# Mutating a nanobody against a zinc ribbon domain-containing protein

The target was a zinc ribbon domain-containing protein from Actinomycetes.

Target sequence: MAERGRSYRYVGPIELKAAVRPGDGGRRIGSAADFDGWITEQSAAELAEPFTFVVGMGGVLRLAPRRSEHVACAGGDMVRSAGEISFMREADRWTVSEVSNQSTGYCPDVTSRAEVARALDAAELQRPSGFTHEVVFRRCPDCQERNIVREDDFVCVFCGSDLPAAWNVDPTT

Starting nanobody, numbered sequentially rather than by an antibody scheme: QLQLVESGGGLVQAGGSMRLSCAASRNIIGYMMGWHRQAPGKQRELVAKIDGDDTDYADSVKGRFTISRDNTKNTVYLQMNSLKVEDTAVYYCAAANPRYIEDYWGQGTQVTVSS

Predicted structure:
Amino acid sequence: MAERGRSYRYVGPIELKAAVRPGDGGRRIGSAADFDGWITEQSAAELAEPFTFVVGMGGVLRLAPRRSEHVACAGGDMVRSAGEISFMREADRWTVSEVSNQSTGYCPDVTSRAEVARALDAAELQRPSGFTHEVVFRRCPDCQERNIVREDDFVCVFCGSDLPAAWNVDPTT
Amino acid sequence: QLQLVESGGGLVQAGGSMRLSCAASRNIIGYMMGWHRQAPGKQRELVAKIDGDDTDYADSVKGRFTISRDNTKNTVYLQMNSLKVEDTAVYYCAAANPRYIEDYWGQGTQVTVSS
């Protein structure tokens, strides 16, 4: 059966998606050569902070400057995962030092780490085995507000109701 | 980076009153502010929330507790009257923004109600 995980639609503020223009997508990184070309364009200041990333529906990594909107990085499209990523130079090569699923616009589940791993491997980047910082997103079924679960405390910050054990952010198919 | 600092907790006799304060490091306009509490061995529960002018309370504290805020001081208050031993808990201030799925928490302040 297919090994591809869940797709994530944009669930953030609608005006941010509406503001995405043609050509706004993040830089496609599908190979080591793509990464080498992109990384040489980055200043030391840029490299000291995390970049915005998505994994597109084709499984290809896209990178954008720090604090960019994930929806803009994705060109307005659905994603396989989204978050923040950092790189460090180790001897004569670049490695992924930190990677998270921190994207409130897409709220990707922690299980999306597999899609990220495949995209990074296609770019021939050394990487951690999974997210170095995991974010657990849940939608409260009582008030419908999206939450980040902290300290394994599955309680809605907005209304106090219990949050589900399984990812449920998108209420529709 | 919103920092929240609670104050005003301590020891109080049952039937007494106490006011908690939560000072925010910056403007709290646009945030739902709330007080949660956690007694030992129990799950954290929402006690009171304020969103704009709208307030809401847990059933166990209605009529006894009042949440308010002063936006000019970036401060939220919880006035607790007719305190019961069951109100003993660590009380946490929280600020939440559903638009960006943000929440910030203080370190908590102990309230102990003795009989």
């Amino acid at each position: 059966m297919a090994e591809r995980g869940r797709s994530y639609r944009y669930v953030g503020p609608i005006e941010l998606k509406a503001a995405v223009r043609p050509g706004d997508g993040g830089r496609r990184i599908g190979s080591a050569a793509d990464f080498d070309g992109w990384i040489t364009e980055q200043s030391a200041a840029e490299l000291a902070e995390p970049f915005t990333f998505v994994v597109g529906m084709g499984g290809v990594l896209r990178l954008a400057p720090r604090r960019s909107e994930h929806v803009a990085c994705a060109g307005g499209d659905m994603v396989r995962s989204a978050g923040e990523i950092s790189f460090m130079r180790e001897a004569d090569r670049w490695t992924v030092s930190e990677v998270s699923n921190q994207s409130t616009g897409y709220c990707p589940d922690v299980t999306s780490r597999a899609e990220v791993a495949r995209a990074l491997d296609a770019a021939e980047l050394q990487r951690p085995s999974g997210f170095t910082h995991e974010v657990v997103f849940r939608r409260c079924p009582d008030c419908q507000e999206r939450n980040i679960v902290r300290e394994d405390d599955f309680v809605c910050v907005f209304c106090g109701s219990d949050l589900p054990a399984a990812w449920n952010v998108d209420p529709t198919t | 980076q919103l920092q929240l600092v609670e104050s005003g907790g301590g020891l109080v006799q049952a039937g007494g009153s106490m006011r908690l304060s939560c000072a925010a490091s910056r403007n709290i306009i646009g945030y739902m502010m709330g007080w949660h509490r956690q007694a030992p061995g129990k799950q954290r529960e929402l006690v009171a929330k304020i969103d704009g002018d709208d307030t809401d309370y847990a059933d166990s504290v209605k009529g006894r507790f009042t949440i308010s805020r002063d936006n000019t001081k970036n401060t939220v208050y919880l006035q607790m009257n007719s305190l019961k031993v069951e109100d003993t808990a660590v009380y946490y201030c929280a600020a939440a923004n559903p638009r960006y799925i943000e929440d910030y928490w203080g370190q908590g302040t102990q309230v102990t109600v003795s009989s």

All structures and binding outcomes here were computed, and none was measured in an assay.

## The CDR3 loop and Lys49 in CDR2

The first variant combined Pro98Ile and Arg99Lys in the binder's CDR3. Pro98 had rested against target Glu145 and Phe158, while Arg99 touched target Pro13 and formed a salt bridge with Glu15. My guess from the modeling is that the pair greatly weakened binding. Ile98 kept the proline's partners, but Lys99 found no steady contact, and binder Asp103 lost its salt bridge to target Arg150. Positive charge alone apparently did not secure the link to Glu15, though neither mutation was isolated.

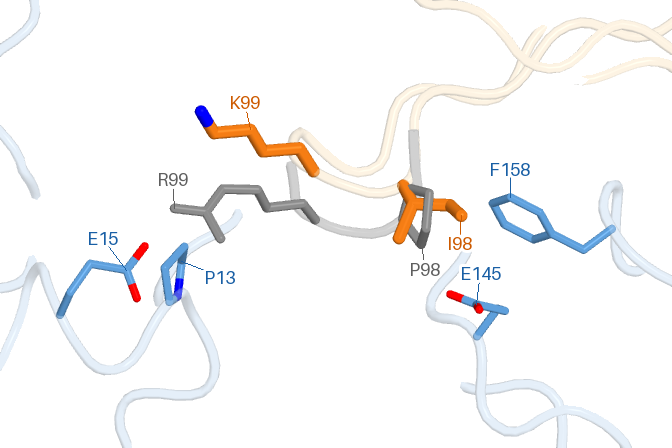
Pro98Ile and Arg99Lys near target Pro13, Glu15, Glu145 and Phe158, with old side chains gray, new ones orange and target residues blue. The close-ups each come from a single predicted structure, whose polar contacts are dashed; the text goes by what most predictions agree on, which may be fewer bonds.

Next came Lys49Trp, Asn97Val, Ile101Lys and Asp103Gln. Lys49 had hydrogen-bonded to the backbone of target Phe158, a residue Asn97 only grazed. Ile101 lay against target Thr104 and Arg146 through Ile148, and Asp103 against target Arg150 and Val157. When these mutations were modeled, the complex was severely destabilized. No reliable binding mode emerged, so contacts could not identify the cause.

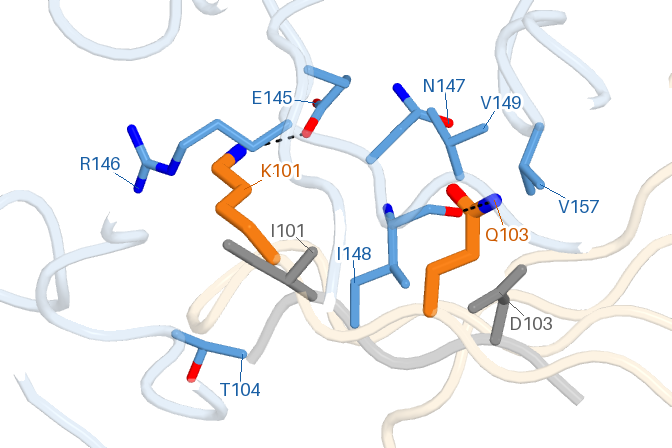
Asp103Gln and Ile101Lys near target Thr104, Glu145 through Val149, and Val157.

Lys49Arg with Ile101Pro changed the same hydrogen-bond donor and the same hydrophobic contact beside target Ile148. Assessed computationally, this binder fell far below the parent sequence, meaning the best design so far. Its placement was uncertain. Arginine's larger head or proline's constrained backbone could have been responsible.

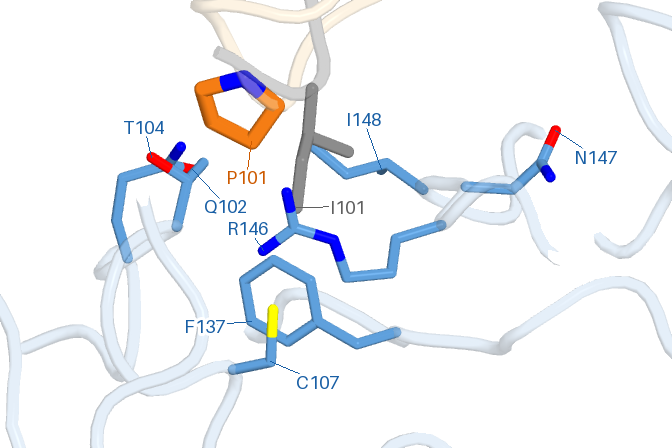
Ile101Pro overlaid on the parent pose, near target Thr104, Arg146, Asn147 and Ile148.

Ile101Gly alone removed the side chain that lay against target Thr104 and Arg146 through Ile148. If it were made in this parent sequence, binding would probably be badly compromised. The model gave no dependable pose, suggesting that the starting loop relied on that packing and had nothing to replace it.

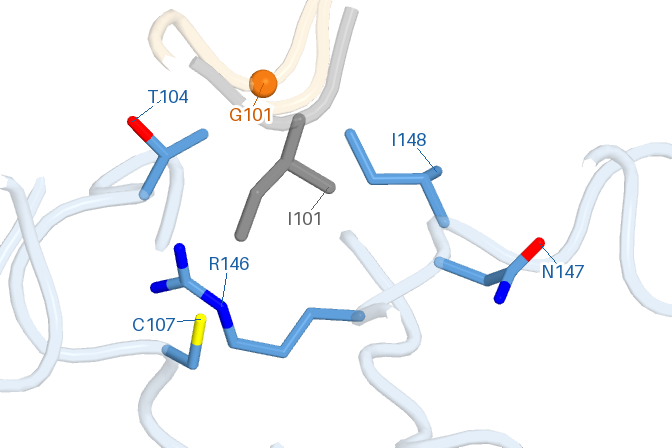
Ile101Gly overlaid on the parent pose, near target Thr104, Cys107 and Arg146 through Ile148.

Another variant carried Ala94Val, Pro98Arg, Tyr100Asn and Asp103Asn. Ala94 had only brushed target Val157, and Tyr100 target Pro13 and Thr104. Pro98 sat on target Glu145 and Phe158, and Asp103 paired with target Arg150. My reading of the prediction is that binding stayed about the same, and the parent sequence was kept. Val94 packed against Val157, Arg98 formed a salt bridge with Glu145, and Asn103 hydrogen-bonded to Arg150 and the backbone of target Ile148. These gains may have offset the lost charge pair at 103.

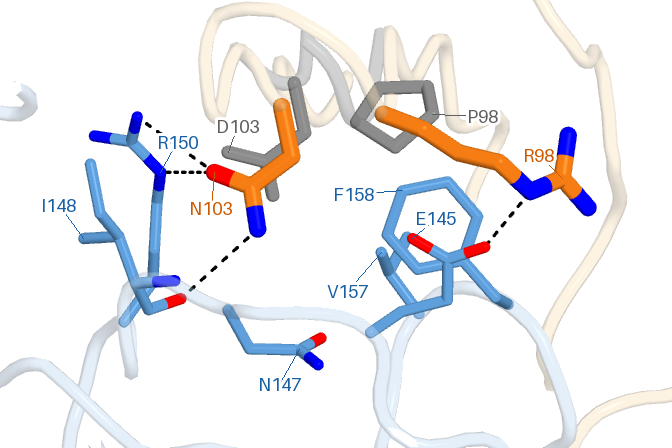
Asp103Asn and Pro98Arg near target Glu145, Ile148, Arg150 and Phe158.

Ile29Asp, Met32His, Ala96Ile and Asp103Ala followed. Ile29 had no steady partner, Met32 touched target Phe158, Ala96 touched target Val157 and Phe158, and Asp103 held target Arg150. When the set was modeled, the complex was strongly destabilized. Asp29 remained uninvolved and Ile96 kept both partners, but His32 and Ala103 hardly reached the target. Losing methionine's packing along with the polar bonds at 103 was a plausible cause.

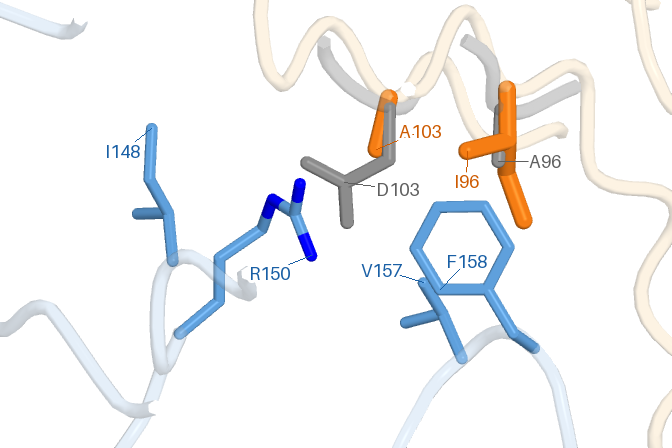
Asp103Ala and Ala96Ile near target Ile148, Arg150, Val157 and Phe158.

## Facing target Glu145 and Glu15

Pro98Arg was then tried alone, replacing the ring that touched target Glu145 and Phe158. On assessment, the binder was predicted to underperform the parent sequence. Arg98 kept both contacts and added a salt bridge to Glu145. Elsewhere, binder His36 gained a hydrogen bond to target Val157, while binder Gln43 left target Val155. The contacts did not clearly explain the decline.

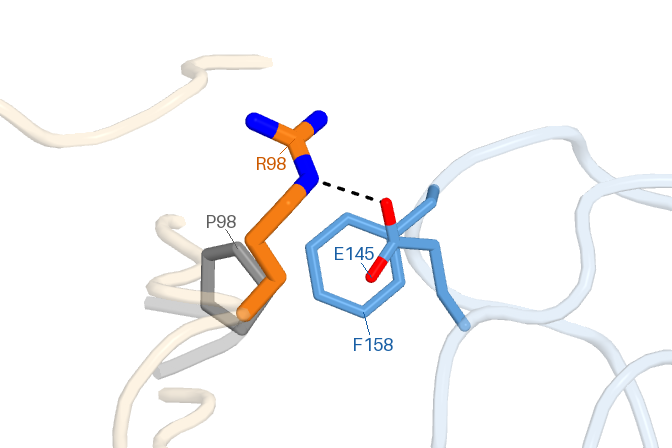
Pro98Arg near target Glu145 and Phe158.

Arg99His replaced the residue that touched target Pro13 and paired with Glu15. If this mutation were made here, binding would probably suffer. His99 still met Pro13 but no longer engaged Glu15, likely because histidine is shorter and mostly uncharged.

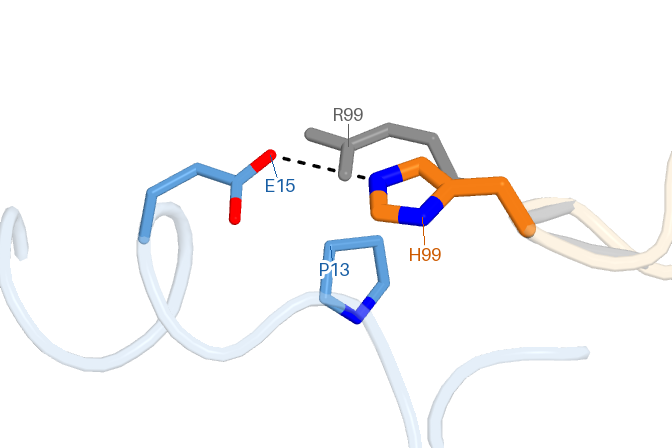
Arg99His near target Pro13 and Glu15.

## The backbone of target Phe158

Lys49Ile and Ile101Leu altered the donor to the target Phe158 backbone and the side chain beside target Thr104 and Ile148. My guess is that together they weakened predicted binding drastically. The binder could not be placed with confidence. Isoleucine's side chain cannot donate a hydrogen bond, although leucine's different branching may also have mattered.

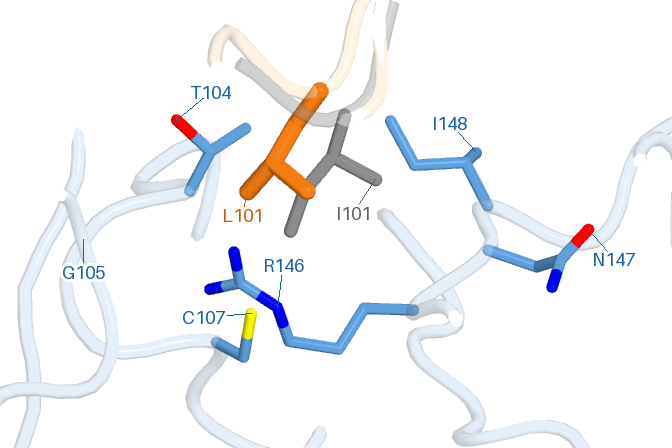
Ile101Leu overlaid on the parent pose, near target Thr104 and Arg146 through Ile148.

Lys49Tyr changed only the residue bonded to that backbone. When it was modeled, the complex was greatly destabilized, with no trustworthy pose. A rigid aromatic ring probably could not put a donor where lysine's flexible chain put its amine. Every variant lacking Lys49 fared similarly, but only this one isolated the position.

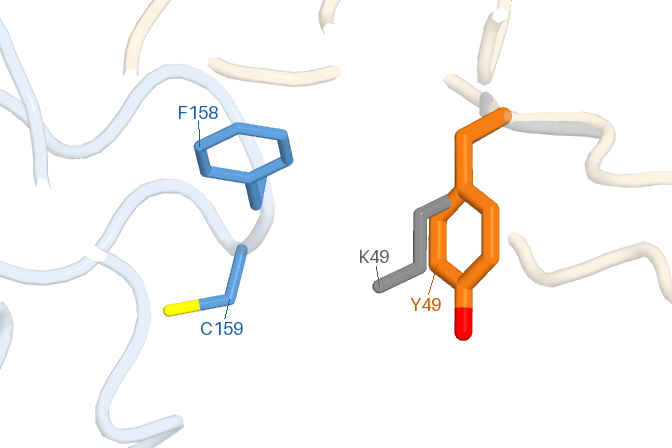
Lys49Tyr overlaid on the parent pose, near target Phe158 and Cys159.

## The target strand from Glu145 to Ile148

Asp103Glu lengthened the acid that touched target Val157 and held target Arg150 through a salt bridge and a backbone hydrogen bond. Assessed in the model, it did worse than the parent sequence. Glu103 kept Val157 and reached the backbone of target Ile148 but gave up Arg150, apparently a poor trade in this loop.

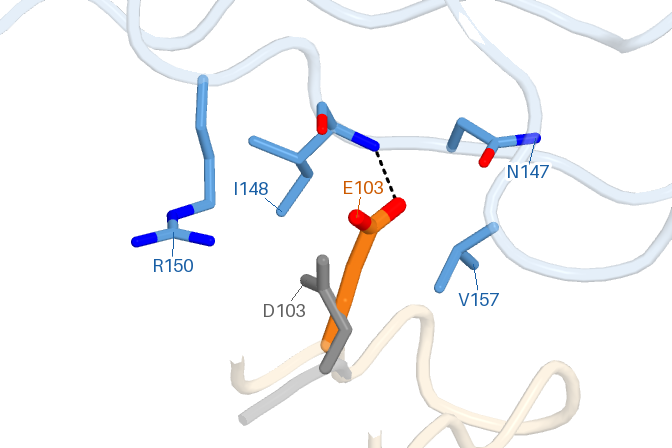
Asp103Glu near target Asn147, Ile148, Arg150 and Val157.

Asp51Glu, Pro98Arg, Ile101Gly and Asp103Glu were then combined. Asp51 had no steady target contact, Pro98 and Ile101 lay along the target strand, and Asp103 held target Arg150. If all four were made, binding would probably be improved, and this variant became the parent sequence.

Glu51 stayed out of contact and Gly101 only skimmed the target, but the loop gained backbone hydrogen bonds from Arg98 and Arg99 to target Arg146, and from Tyr100 to target Thr104. Tyr100 also settled against target Pro13, Arg98 paired with target Glu145, and Glu103 bonded to the target Ile148 backbone. Three of these mutations had each been unfavorable alone. One interpretation is that glycine let the loop lie closer to the strand, which paid off only with suitable neighbors to hold it there.

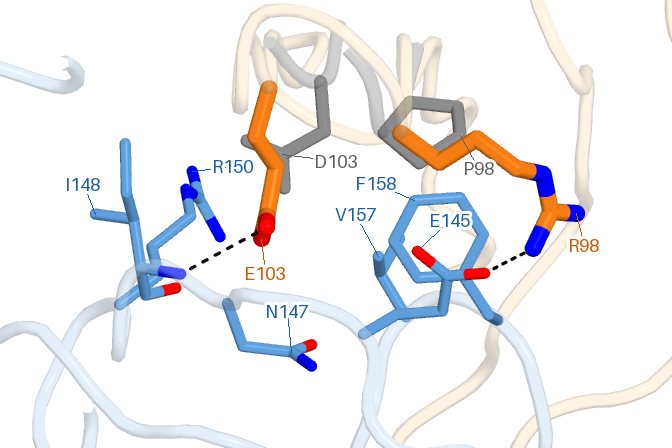
Asp103Glu and Pro98Arg near target Glu145, Ile148, Arg150 and Phe158.

## Around target Val157

Ala94Pro and Glu103Gln were made on the new parent sequence. Ala94 had scarcely reached target Val157, while Glu103 touched it and target Ile148. My guess from the prediction is that the pair strengthened binding, and both were carried forward. Pro94 now packed against Val157, and Gln103 kept both packing partners, though this model lacked the hydrogen bond to Ile148. Fuller nonpolar contact or removal of an unpaired charge could have helped.

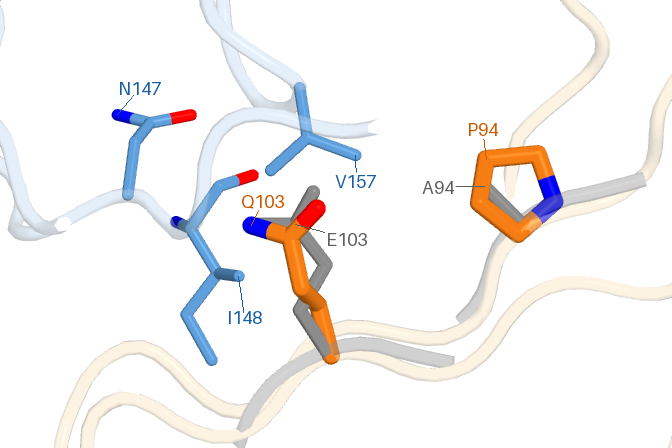
Glu103Gln and Ala94Pro near target Asn147, Ile148 and Val157.

Pro94Gly and Asn97Phe replaced the ring on target Val157 and a residue at the fringe of target Phe158. When they were modeled, the complex was sharply destabilized. Gly94 nearly lost Val157, Phe97 found no stable partner, and the binder shifted, breaking the backbone bond from its Arg98 to target Arg146. Lost packing at 94 or new bulk at 97 may have displaced the loop.

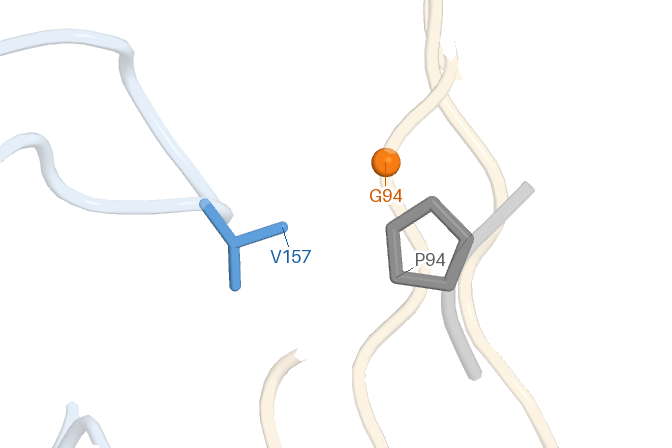
Pro94Gly near target Val157.

Met32Ile and Gln103Val changed the methionine on target Phe158 and the glutamine on target Ile148 and Val157. Once assessed, the binder was predicted to trail the parent sequence by a wide margin. No convincing pose remained. The shorter, beta-branched side chains perhaps lacked the necessary reach.

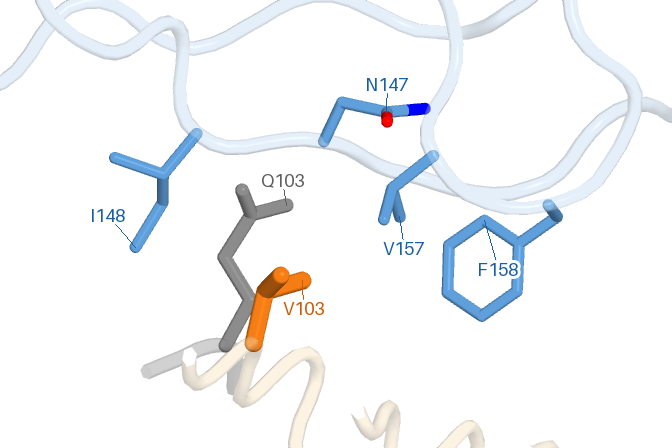
Gln103Val near target Asn147, Ile148, Val157 and Phe158.

## The tip of CDR3

Arg99His was tried again, now with Arg99 touching target Pro13, pairing with Glu15 and bonding through its backbone to Arg146. If it were made in this background, binding would probably be improved, so it joined the parent sequence. His99 kept Pro13 and Arg146, and this time hydrogen-bonded to Glu15. The remodeled loop presumably brought the shorter side chain within reach.

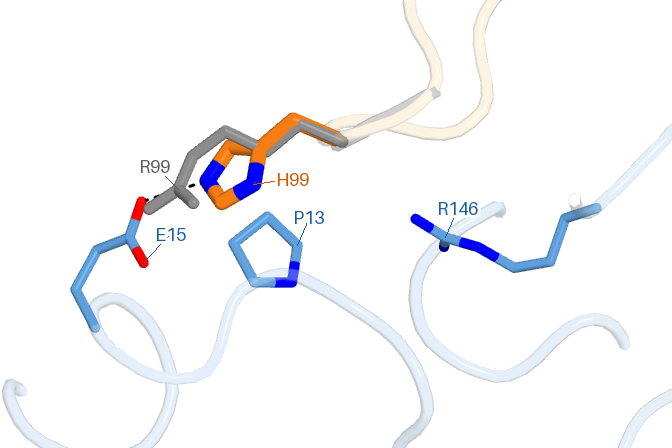
Arg99His near target Pro13, Glu15 and Arg146.

Gly101Ile restored the original residue where glycine lightly touched target Thr104, Arg146 and Ile148. My guess, going by the model, is that it weakened binding, and glycine stayed. Ile101 packed against Thr104 and Arg146, but binder His99 lost its backbone bond to Arg146. The bulk that had supported the starting loop seemed to obstruct the remodeled one.

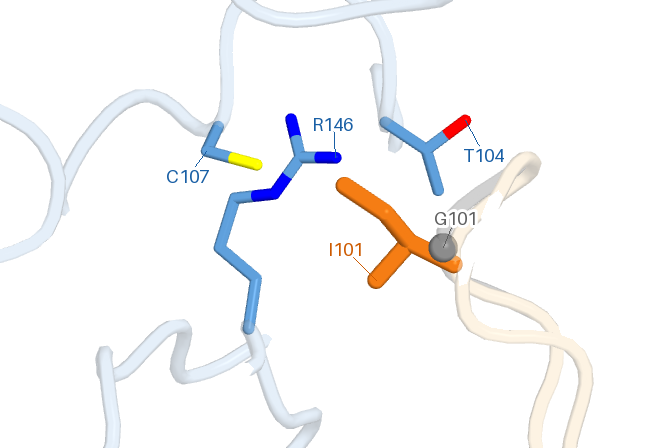
Gly101Ile near target Thr104, Cys107 and Arg146.

## The whole interface

The best design carried Asp51Glu, Ala94Pro, Pro98Arg, Arg99His, Ile101Gly and Asp103Gln. It had a confidently modeled interface and was predicted to bind far better than the start.

Final sequence: QLQLVESGGGLVQAGGSMRLSCAASRNIIGYMMGWHRQAPGKQRELVAKIEGDDTDYADSVKGRFTISRDNTKNTVYLQMNSLKVEDTAVYYCPAANRHYGEQYWGQGTQVTVSS

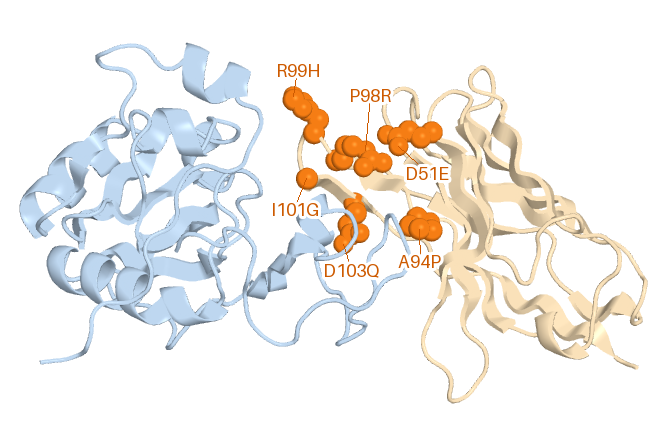
The final complex, with the target pale blue, the binder pale orange and side chains that differ from the start as orange spheres.

The predictions favored a binder that surrounds target Val157 and Phe158 with nonpolar side chains, here Met32, Pro94, Ala96 and Trp105, while Lys49 and His36 hydrogen-bond to the backbone of those target residues. In the binder's framework, Arg44 paired with target Asp153, Gln43 bonded to target Asp162, and Leu46 covered target Cys159.

In CDR3, they favored backbone hydrogen bonds from positions 98 to 100 to target Arg146 and Thor104, with glycine at 101. That arrangement went with a long cation at 98 for target Glu145, histidine at 99 for target Glu15, and tyrosine at 100 against target Pro13 and Leu16. A long, neutral glutamine suited 103, where it bonded to the target Ile148 backbone in the final model.

They argued against replacing Lys49 or losing contact with target Glu15 and, less certainly, against replacing Met32, putting glycine at 94 or using small nonpolar residues at 103. Arg98, His99 and Gly101 were each unfavorable alone in the starting nanobody, so the predictions supported them only as parts of the remodeled loop.